# Mutating a nanobody against a Ralstonia aspartic protease

The target is an aspartic protease from Ralstonia, or possibly one domain of it: MKITKITGKKSFLFAVATAGMLIAGYASAQQSVELTGKNLTANCVRFYVNGNQDVKPGDTRLLGTVKSKQTFMGSIFKSRTCGGAAIQNFWYTTNTAAKQTWNPPYAAKN

The starting nanobody, numbered sequentially along its chain, is: EVQLAESGGGLVEPGGSLRLSCAASGRTFSSLHMGWGRQAPGKQRELVATILTNGKTYYVDSVKGRFTISRDNAKNTVYLQMNSLKPEDTAVYYCNAQRPEDGGYRYVSWGQGTQVTVSS

In silico complex, binder last:
């Protein structure tokens, strides 16, 4: 398929294609980002990112690559091992930074 | 604010099914994350399932594959379909609502609860 749109070669003129290239103009609206979960709590935390990923107190785990501007849930468990009851949910919405770290908030019990 | 009313609990044999309903009134239901928790006698309330405003769902391991949360925004109602019930599912089940906020700790409302008993 030939792209005869003007513009420089390094732009997203390859708005490809596509049968349509509704997408090709700009790839920057939503992008892949690396998300790390850092558990600074005294409890086990489950990050629901690329499957369930359990992170024990004090640990950090690369959760993997996700899209920007997506909302993920996590849960704090009563135990230190993510066995038993999940007692609190929390959320994180990814931004466009290439690498991001999600810390569960230090929640006061209310 | 928002008032939540659960229904559909009862006595059921192990392996049976129940469907819980939670009717919401007062606020725009579609702008809230909804969920279910449960509390057995002498135990802390635990979370069971959550459904976000965009329909994405989450479950705790003990119910995954057996329970299904859903919502009907036109009827301001959230449901919990519970299949393959076990005695350890016996609890009072509570509906909850949360604002979509960064951090997500606070619940806007909890319902009064509906008893589910699984016993032979």
């Amino acid at each position: 398929m030939k792209i005869t749109k003007i513009t420089g070669k390094k732009s997203f003129l390859f708005a490809v294609a596509t049968a349509g290239m509704l997408i090709a103009g700009y790839a920057s609206a939503q992008q892949s980002v690396e998300l790390t979960g850092k558990n600074l709590t005294a409890n086990c935390v489950r990050f629901y990112v690329n499957g369930n990923q359990d992170v024990k107190p004090g640990d950090t785990r690369l959760l993997g690559t996700v899209k920007s501007k997506q909302t993920f849930m996590g849960s704090i468990f009563k135990s230190r091992t993510c066995g038993g009851a999940a007692i609190q949910n929390f959320w994180y919405t990814t931004n466009t930074a290439a690498k991001q770290t999600w810390n569960p908030p230090y929640a006061a019990k209310n | 604010e928002v008032q939540l009313a659960e229904s559909g609990g009862g006595l059921v044999e192990p392996g049976g099914s129940l469907r819980l309903s939670c009717a919401a009134s007062g606020r725009t239901f579609s702008s809230l994350h909804m969920g279910w928790g449960r509390q057995a006698p002498g135990k802390q309330r635990e979370l069971v399932a959550t459904i976000l405003t965009n329909g994405k769902t989450y479950y705790v391991d003990s119910v995954k594959g057996r329970f299904t949360i859903s919502r009907d925004n036109a009827k301001n109602t959230v449901y919990l379909q519970m299949n393959s019930l076990k005695p350890e599912d016996t609890a009072v089940y509570y509906c909850n609502a949360q604002r979509p906020e960064d951090g997500g700790y606070r619940y806007v409302s909890w319902g009064q609860g509906t008893q589910v008993t699984v016993s032979s």

Every structure here is predicted, and every effect on binding is a computed judgment of the modelled interface, not a measurement.

## R99Y

R99Y, in the binder's CDR3, leaves the modelled interaction about as strong as before. The arginine only grazes target W91, and the tyrosine does the same. A side chain this peripheral probably has little to gain from trading a positive charge for an aromatic ring. The starting nanobody remains the best design so far.

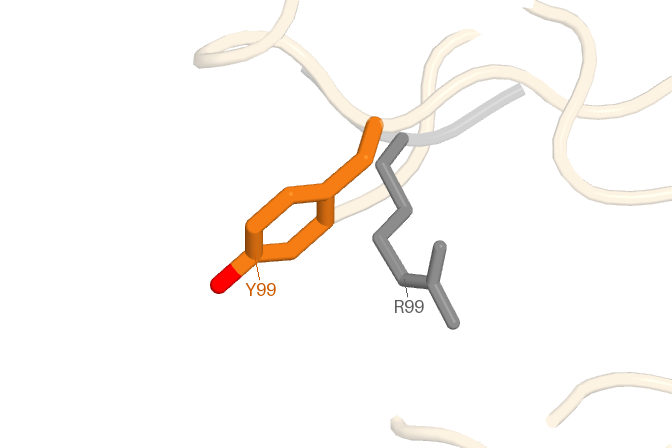
R99Y is shown with no target residue near enough to draw; in the close-ups, old side chains are gray, new ones orange and target residues blue. In every panel, a dashed line is a polar contact in that particular model; some don't hold up in repeat predictions, and the text doesn't count them.

## L52M, Y105R and R106Y

With L52M in CDR2 and Y105R and R106Y in CDR3, the modelled interaction gets stronger. Binder L52 lies against target W91, whereas the longer, more flexible methionine reaches target T71. In CDR3, the tyrosine effectively moves one place along. Binder Y105 rests on target Q88 and P105, but the arginine replacing it only brushes the target from Q88 to W91. Meanwhile position 106, which has no lasting contact as arginine, meets target P105 as tyrosine.

Aromatic rings sit well against proline, so the new tyrosine may take over part of the old one's role, though no single mutation can be credited. All three are carried forward.

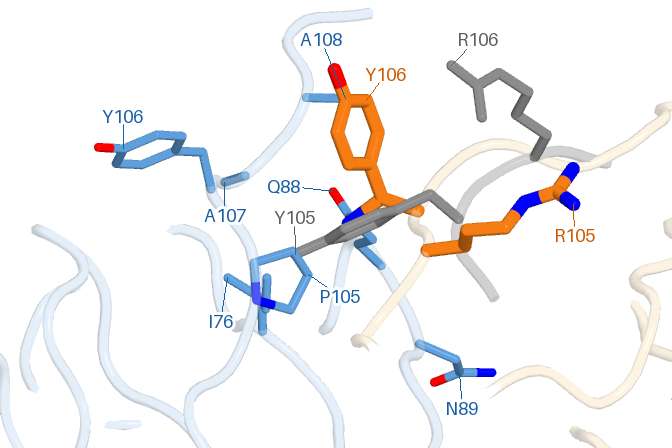
Binder mutations Y105R and R106Y are shown with target I76, Q88, N89 and P105 through A108.

## Q98E

Q98E, in CDR3, is expected to enhance affinity greatly. The glutamine simply lies against target W91. The glutamate keeps that contact and adds hydrogen bonds to target N89 and W91. The pose shifts, and binder Y106 now also rests against W91.

The two side chains are almost the same size, but a carboxylate is a stronger hydrogen-bond acceptor than an amide. That plausibly suits a strand offering donors such as an asparagine amide and a tryptophan ring NH. Some of the gain may also come from the shifted pose. This variant becomes the best design so far.

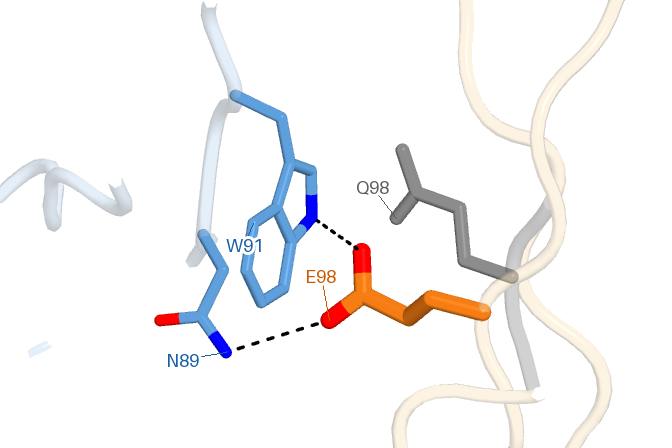
Binder mutation Q98E is shown with target N89 and W91.

## T50V

T50V, in CDR2, is computed to be strongly unfavorable. Binder T50 sits against target M73 and W91 and hydrogen-bonds to target N89. With valine, the nanobody can no longer be placed reliably on the target, so there are no new contacts to interpret.

Valine has nearly the shape of threonine, with a methyl in place of the hydroxyl. The likely cost is therefore the bond to N89, whose polar amide would face a nonpolar group. T50 stays.

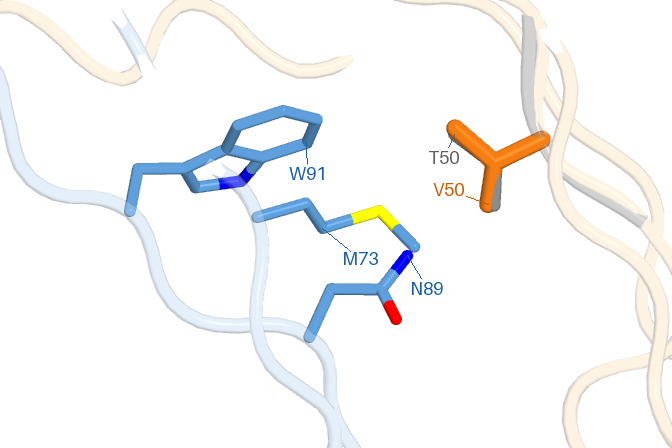
The T50V variant is laid onto the earlier design's pose, with target M73, N89 and W91.

## H33M, Y58M and E98N

Combining H33M in CDR1, Y58M in CDR2 and E98N in CDR3 makes the modelled interaction much weaker, and the nanobody adopts a different pose. Methionine at 33 touches target W91, as histidine does. Binder Y58 lies against target Y48 and M73, but its replacement is found beside target T71, F72 and W91. N98 still bonds to target N89 and touches W91, yet loses the hydrogen bond to the tryptophan.

The shorter, neutral asparagine may be a poor substitute for glutamate, and removing the rings at 33 and 58 could loosen the fit. These effects cannot be separated, and none of the mutations is kept.

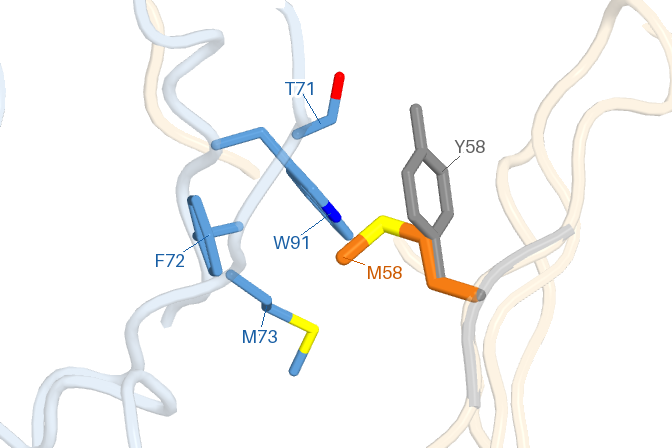
Y58M is shown with the old binder laid onto the new pose, beside target T71, F72, M73 and W91.

## T50V, M52N and Y106F

T50V, M52N and Y106F together are expected to reduce affinity sharply. No dependable pose remains. In the best design so far, binder T50 bonds to target N89, M52 touches target T71 and W91, and Y106 also lies against W91.

Because T50V is so damaging alone, it could account for the whole result. The variant therefore says little about a polar residue at 52 or the need for a hydroxyl at 106, and it is set aside.

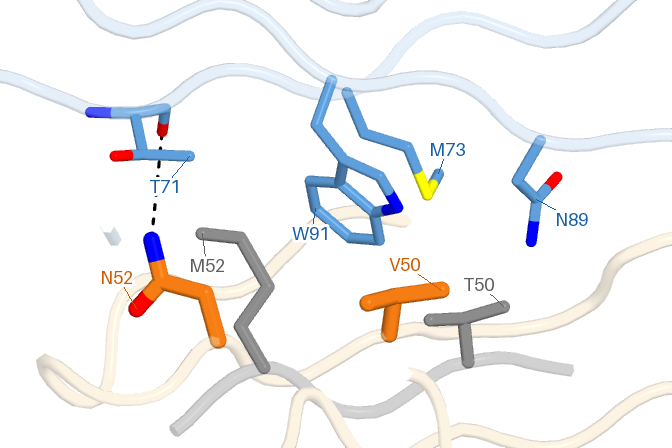
Binder mutations T50V and M52N are shown with target T71, M73, N89 and W91.

## Y107E

The modelled interaction gets weaker with Y107E, in CDR3. Neither tyrosine nor glutamate makes a persistent contact with the target, so the contacts do not explain the loss. The best design so far keeps Y107.

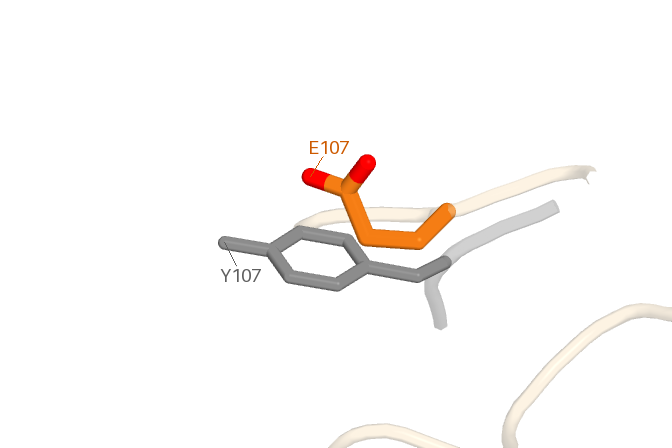
Binder mutation Y107E is shown, with no target residue close enough to draw.

## T57R, R99Y and Y107E

T57R in CDR2, joined by R99Y and Y107E in CDR3, is computed to be favorable. None of these positions engages the target consistently, before or after, so the contacts again offer no explanation.

It is tempting to credit T57R, since R99Y alone is neutral in the starting nanobody and Y107E alone is computed to be unfavorable. But T57R is not tested by itself, and a mutation's effect can depend on the surrounding sequence. All three enter the best design so far as a set.

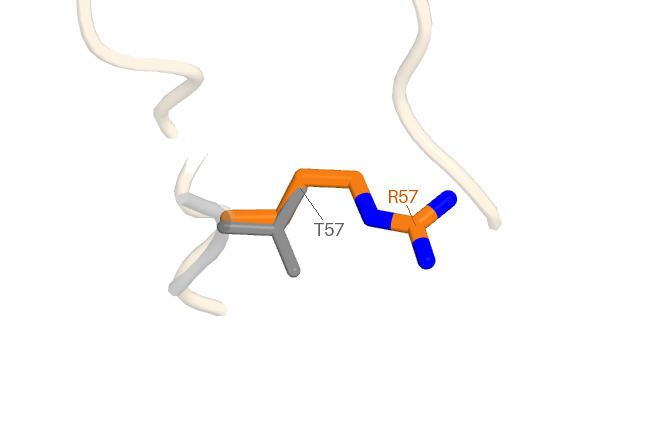
Binder mutation T57R is shown, with no target residue within drawing distance.

## H33Y, Y58F and Y106A

The variant carrying H33Y, Y58F and Y106A has a much weaker modelled interaction. Y33 still meets target W91, and F58 keeps the tyrosine's contacts with target Y48 and M73. The clearest change is at binder position 106, where alanine scarcely reaches W91. The pose shifts, bringing binder P100 against that tryptophan.

Losing the broad ring at 106 is a plausible cause, although the bulkier residue at 33 may also disturb the fit. The mutations are not retained.

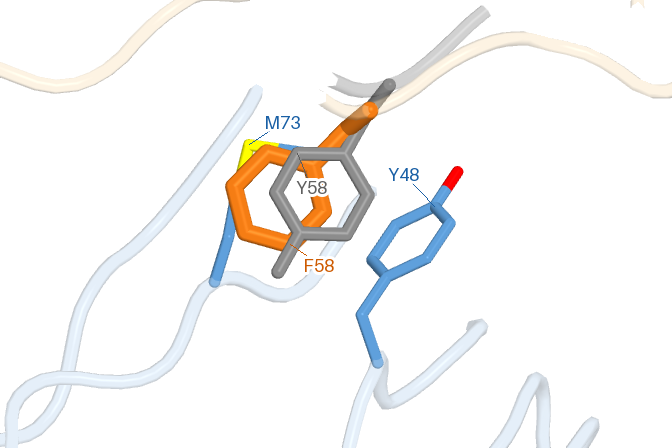
Binder mutation Y58F is shown with target Y48 and M73.

## Y106D

On its own, Y106D is expected to reduce affinity greatly. The aspartate still touches target W91, but a small, charged group offers a tryptophan much less surface than a tyrosine ring does, and it is costly to shield from water. This probably explains why keeping the contact is not enough. Binder Y106 stays.

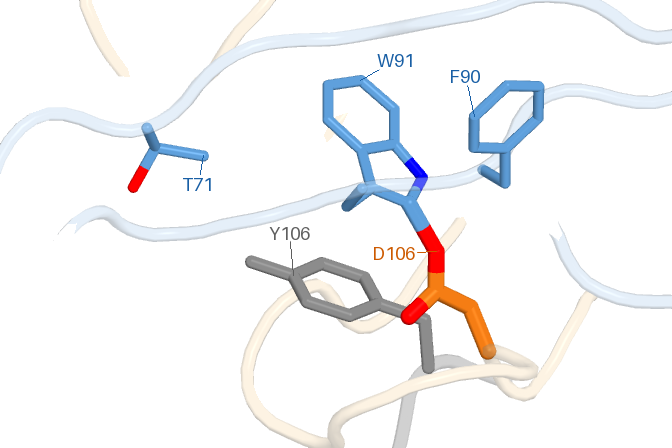
Binder mutation Y106D is shown with target T71, F90 and W91.

## T50M, Y58V and E98Q

T50M, Y58V and E98Q are computed to be highly unfavorable in combination, leaving the nanobody without a well-defined position. Methionine cannot reproduce the hydroxyl bond from binder T50 to target N89, and valine lacks the ring that Y58 lays against target Y48 and M73. E98Q reverses the earlier large predicted gain. Any of these could contribute, and the variant is dropped.

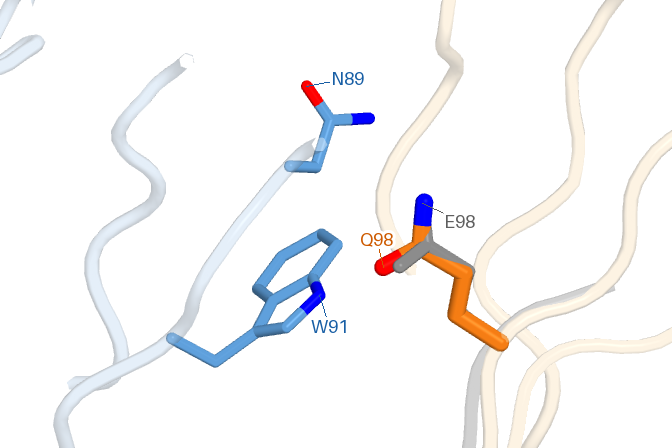
E98Q is shown with the variant laid onto the earlier design's pose, beside target N89 and W91.

## D102G

D102G, in CDR3, leaves predicted affinity essentially unchanged. Neither residue holds a contact with the target, which fits with the side chain being dispensable here. With nothing gained, the best design so far keeps D102.

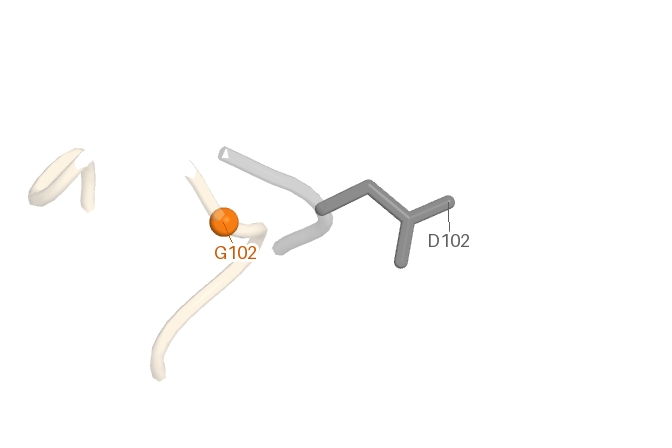
Binder mutation D102G is shown, with no target residue nearby to draw.

## Y58F

Taken alone, Y58F is computed to be about neutral. Phenylalanine lies against target Y48 and M73 just as tyrosine does, suggesting that the ring matters more than the hydroxyl. Elsewhere, the salt bridge from binder D61 to target R46 disappears, with no evident net cost.

This result points toward H33Y, Y106A or the combination as the source of the earlier loss with those mutations. Y58 is retained.

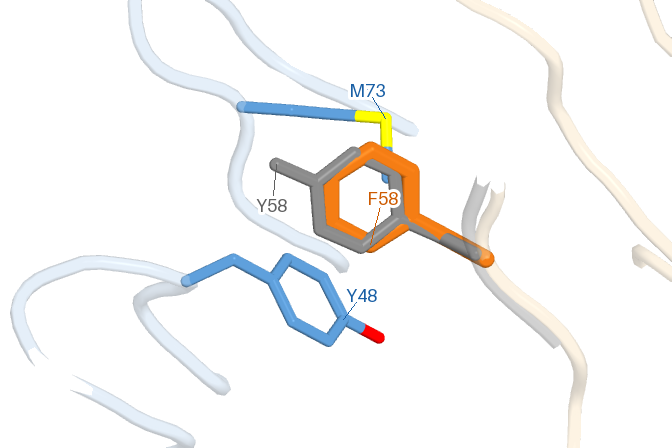
The single binder mutation Y58F is shown with target Y48 and M73.

## Y58W, E98F and Y106D

With Y58W, E98F and Y106D, the modelled interaction gets far weaker and the pose becomes uncertain. Phenylalanine at binder position 98 cannot make glutamate's hydrogen bonds to target N89 and W91, and Y106D is already damaging alone. Whether the larger tryptophan at 58 could fit against target Y48 and M73 remains open. Nothing is carried forward.

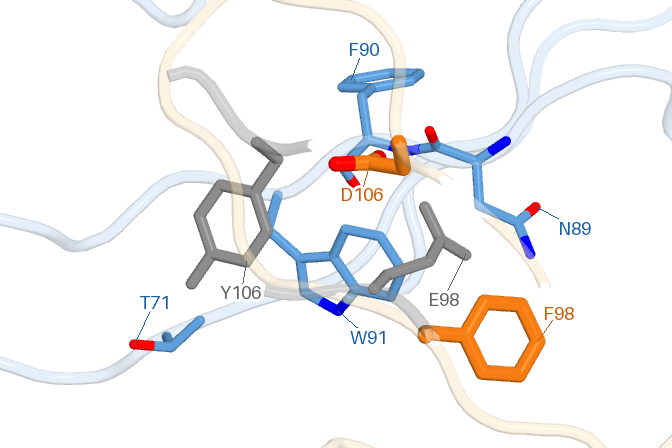
Binder mutations E98F and Y106D are shown with target T71, N89, F90 and W91.

## T50S, Y58R and Y106E

A large drop in affinity is expected from T50S, Y58R and Y106E, and no reliable binding arrangement emerges. Charged side chains replace both the binder ring against target Y48 and M73 and the one against target W91. Serine keeps a hydroxyl that might bond to target N89 but lacks threonine's methyl. Its own effect cannot be judged amid the other changes, and the variant is discarded.

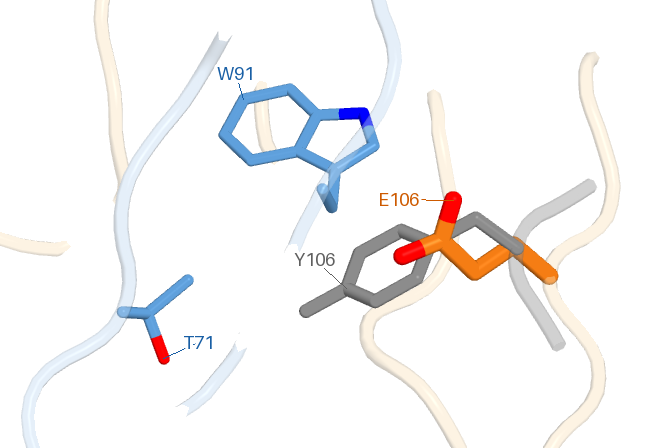
Y106E is shown with the variant laid onto the earlier design's pose, beside target T71 and W91.

## T50A, Y58W and E98Y

The set T50A, Y58W and E98Y is computed to be very unfavorable, again without a trustworthy pose. Alanine removes the hydroxyl at binder position 50, and tyrosine replaces the carboxylate at 98 with a bulky ring. Disturbing both of these partners of target N89 is a likely cause, though the larger ring at 58 may contribute. The best design so far is unchanged.

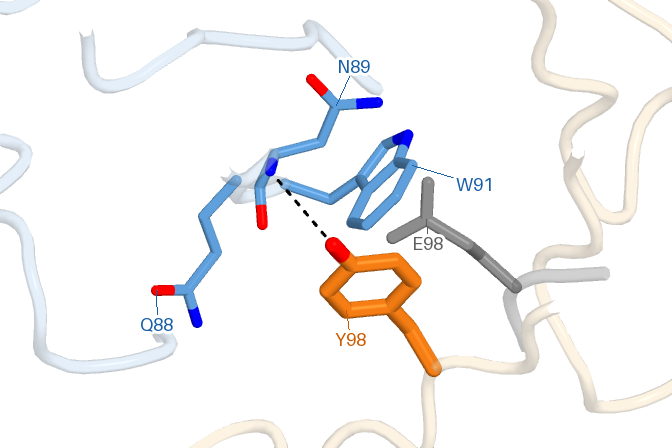
Binder mutation E98Y is shown with target Q88, N89 and W91.

## Y106Q

Y106Q makes the modelled interaction much weaker. The glutamine stays in contact with target W91 and even adds a hydrogen bond to the backbone of target N89, but this does not make up for replacing tyrosine. Since neutral glutamine and charged aspartate both fare badly, the loss of the aromatic surface is a better explanation than charge alone. Y106 is kept.

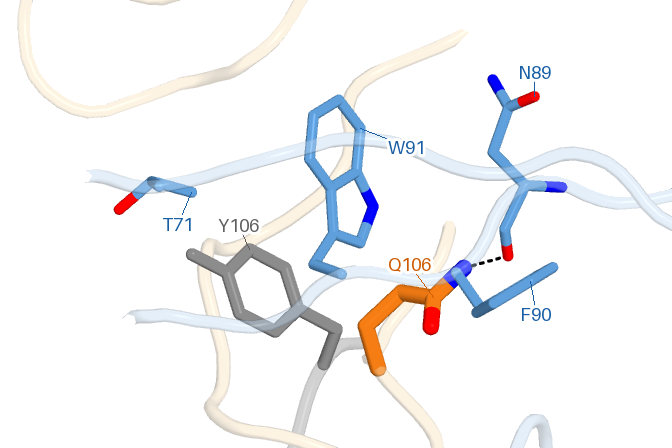
Binder mutation Y106Q is shown with target T71, N89, F90 and W91.

## The resulting design

The best design overall carries L52M, T57R, Q98E, R99Y, Y105R, R106Y and Y107E. Its interface is predicted with confidence, and its modelled interaction is much stronger than that of the starting nanobody.

Its sequence is: EVQLAESGGGLVEPGGSLRLSCAASGRTFSSLHMGWGRQAPGKQRELVATIMTNGKRYYVDSVKGRFTISRDNAKNTVYLQMNSLKPEDTAVYYCNAEYPEDGGRYEVSWGQGTQVTVSS

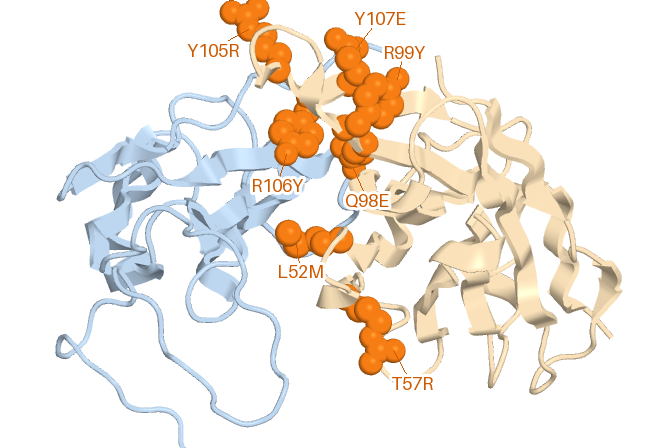
The whole final complex is shown with the target in pale blue, the binder in pale orange and side chains that differ from the start as orange spheres.

## What this target wants from a binder

The predictions favor a binder that surrounds target W91 while supplying polar partners for target N89. Glutamate at binder position 98 hydrogen-bonds to both. Threonine at 50 bonds to N89 and rests against target M73. Tyrosine at 106 provides an aromatic surface for W91, which binder H33 and M52 also touch, although their individual contributions are not isolated. At 58, either tyrosine or phenylalanine suits target Y48 and M73.

The binder's framework completes the modelled interface. E46 touches target A85, while L47 makes a backbone hydrogen bond with target A86 and lies along A86 through N89. D61 forms a salt bridge with target R46, which may be dispensable. None of these framework positions is mutated, so their preferences are unknown.

The predictions argue against removing the hydroxyl at 50, giving up the glutamate at 98, or replacing the ring at 106 with a smaller polar or charged side chain, even one that adds a hydrogen bond. They favor keeping R57, Y99 and E107 as a set, for reasons the contacts do not reveal.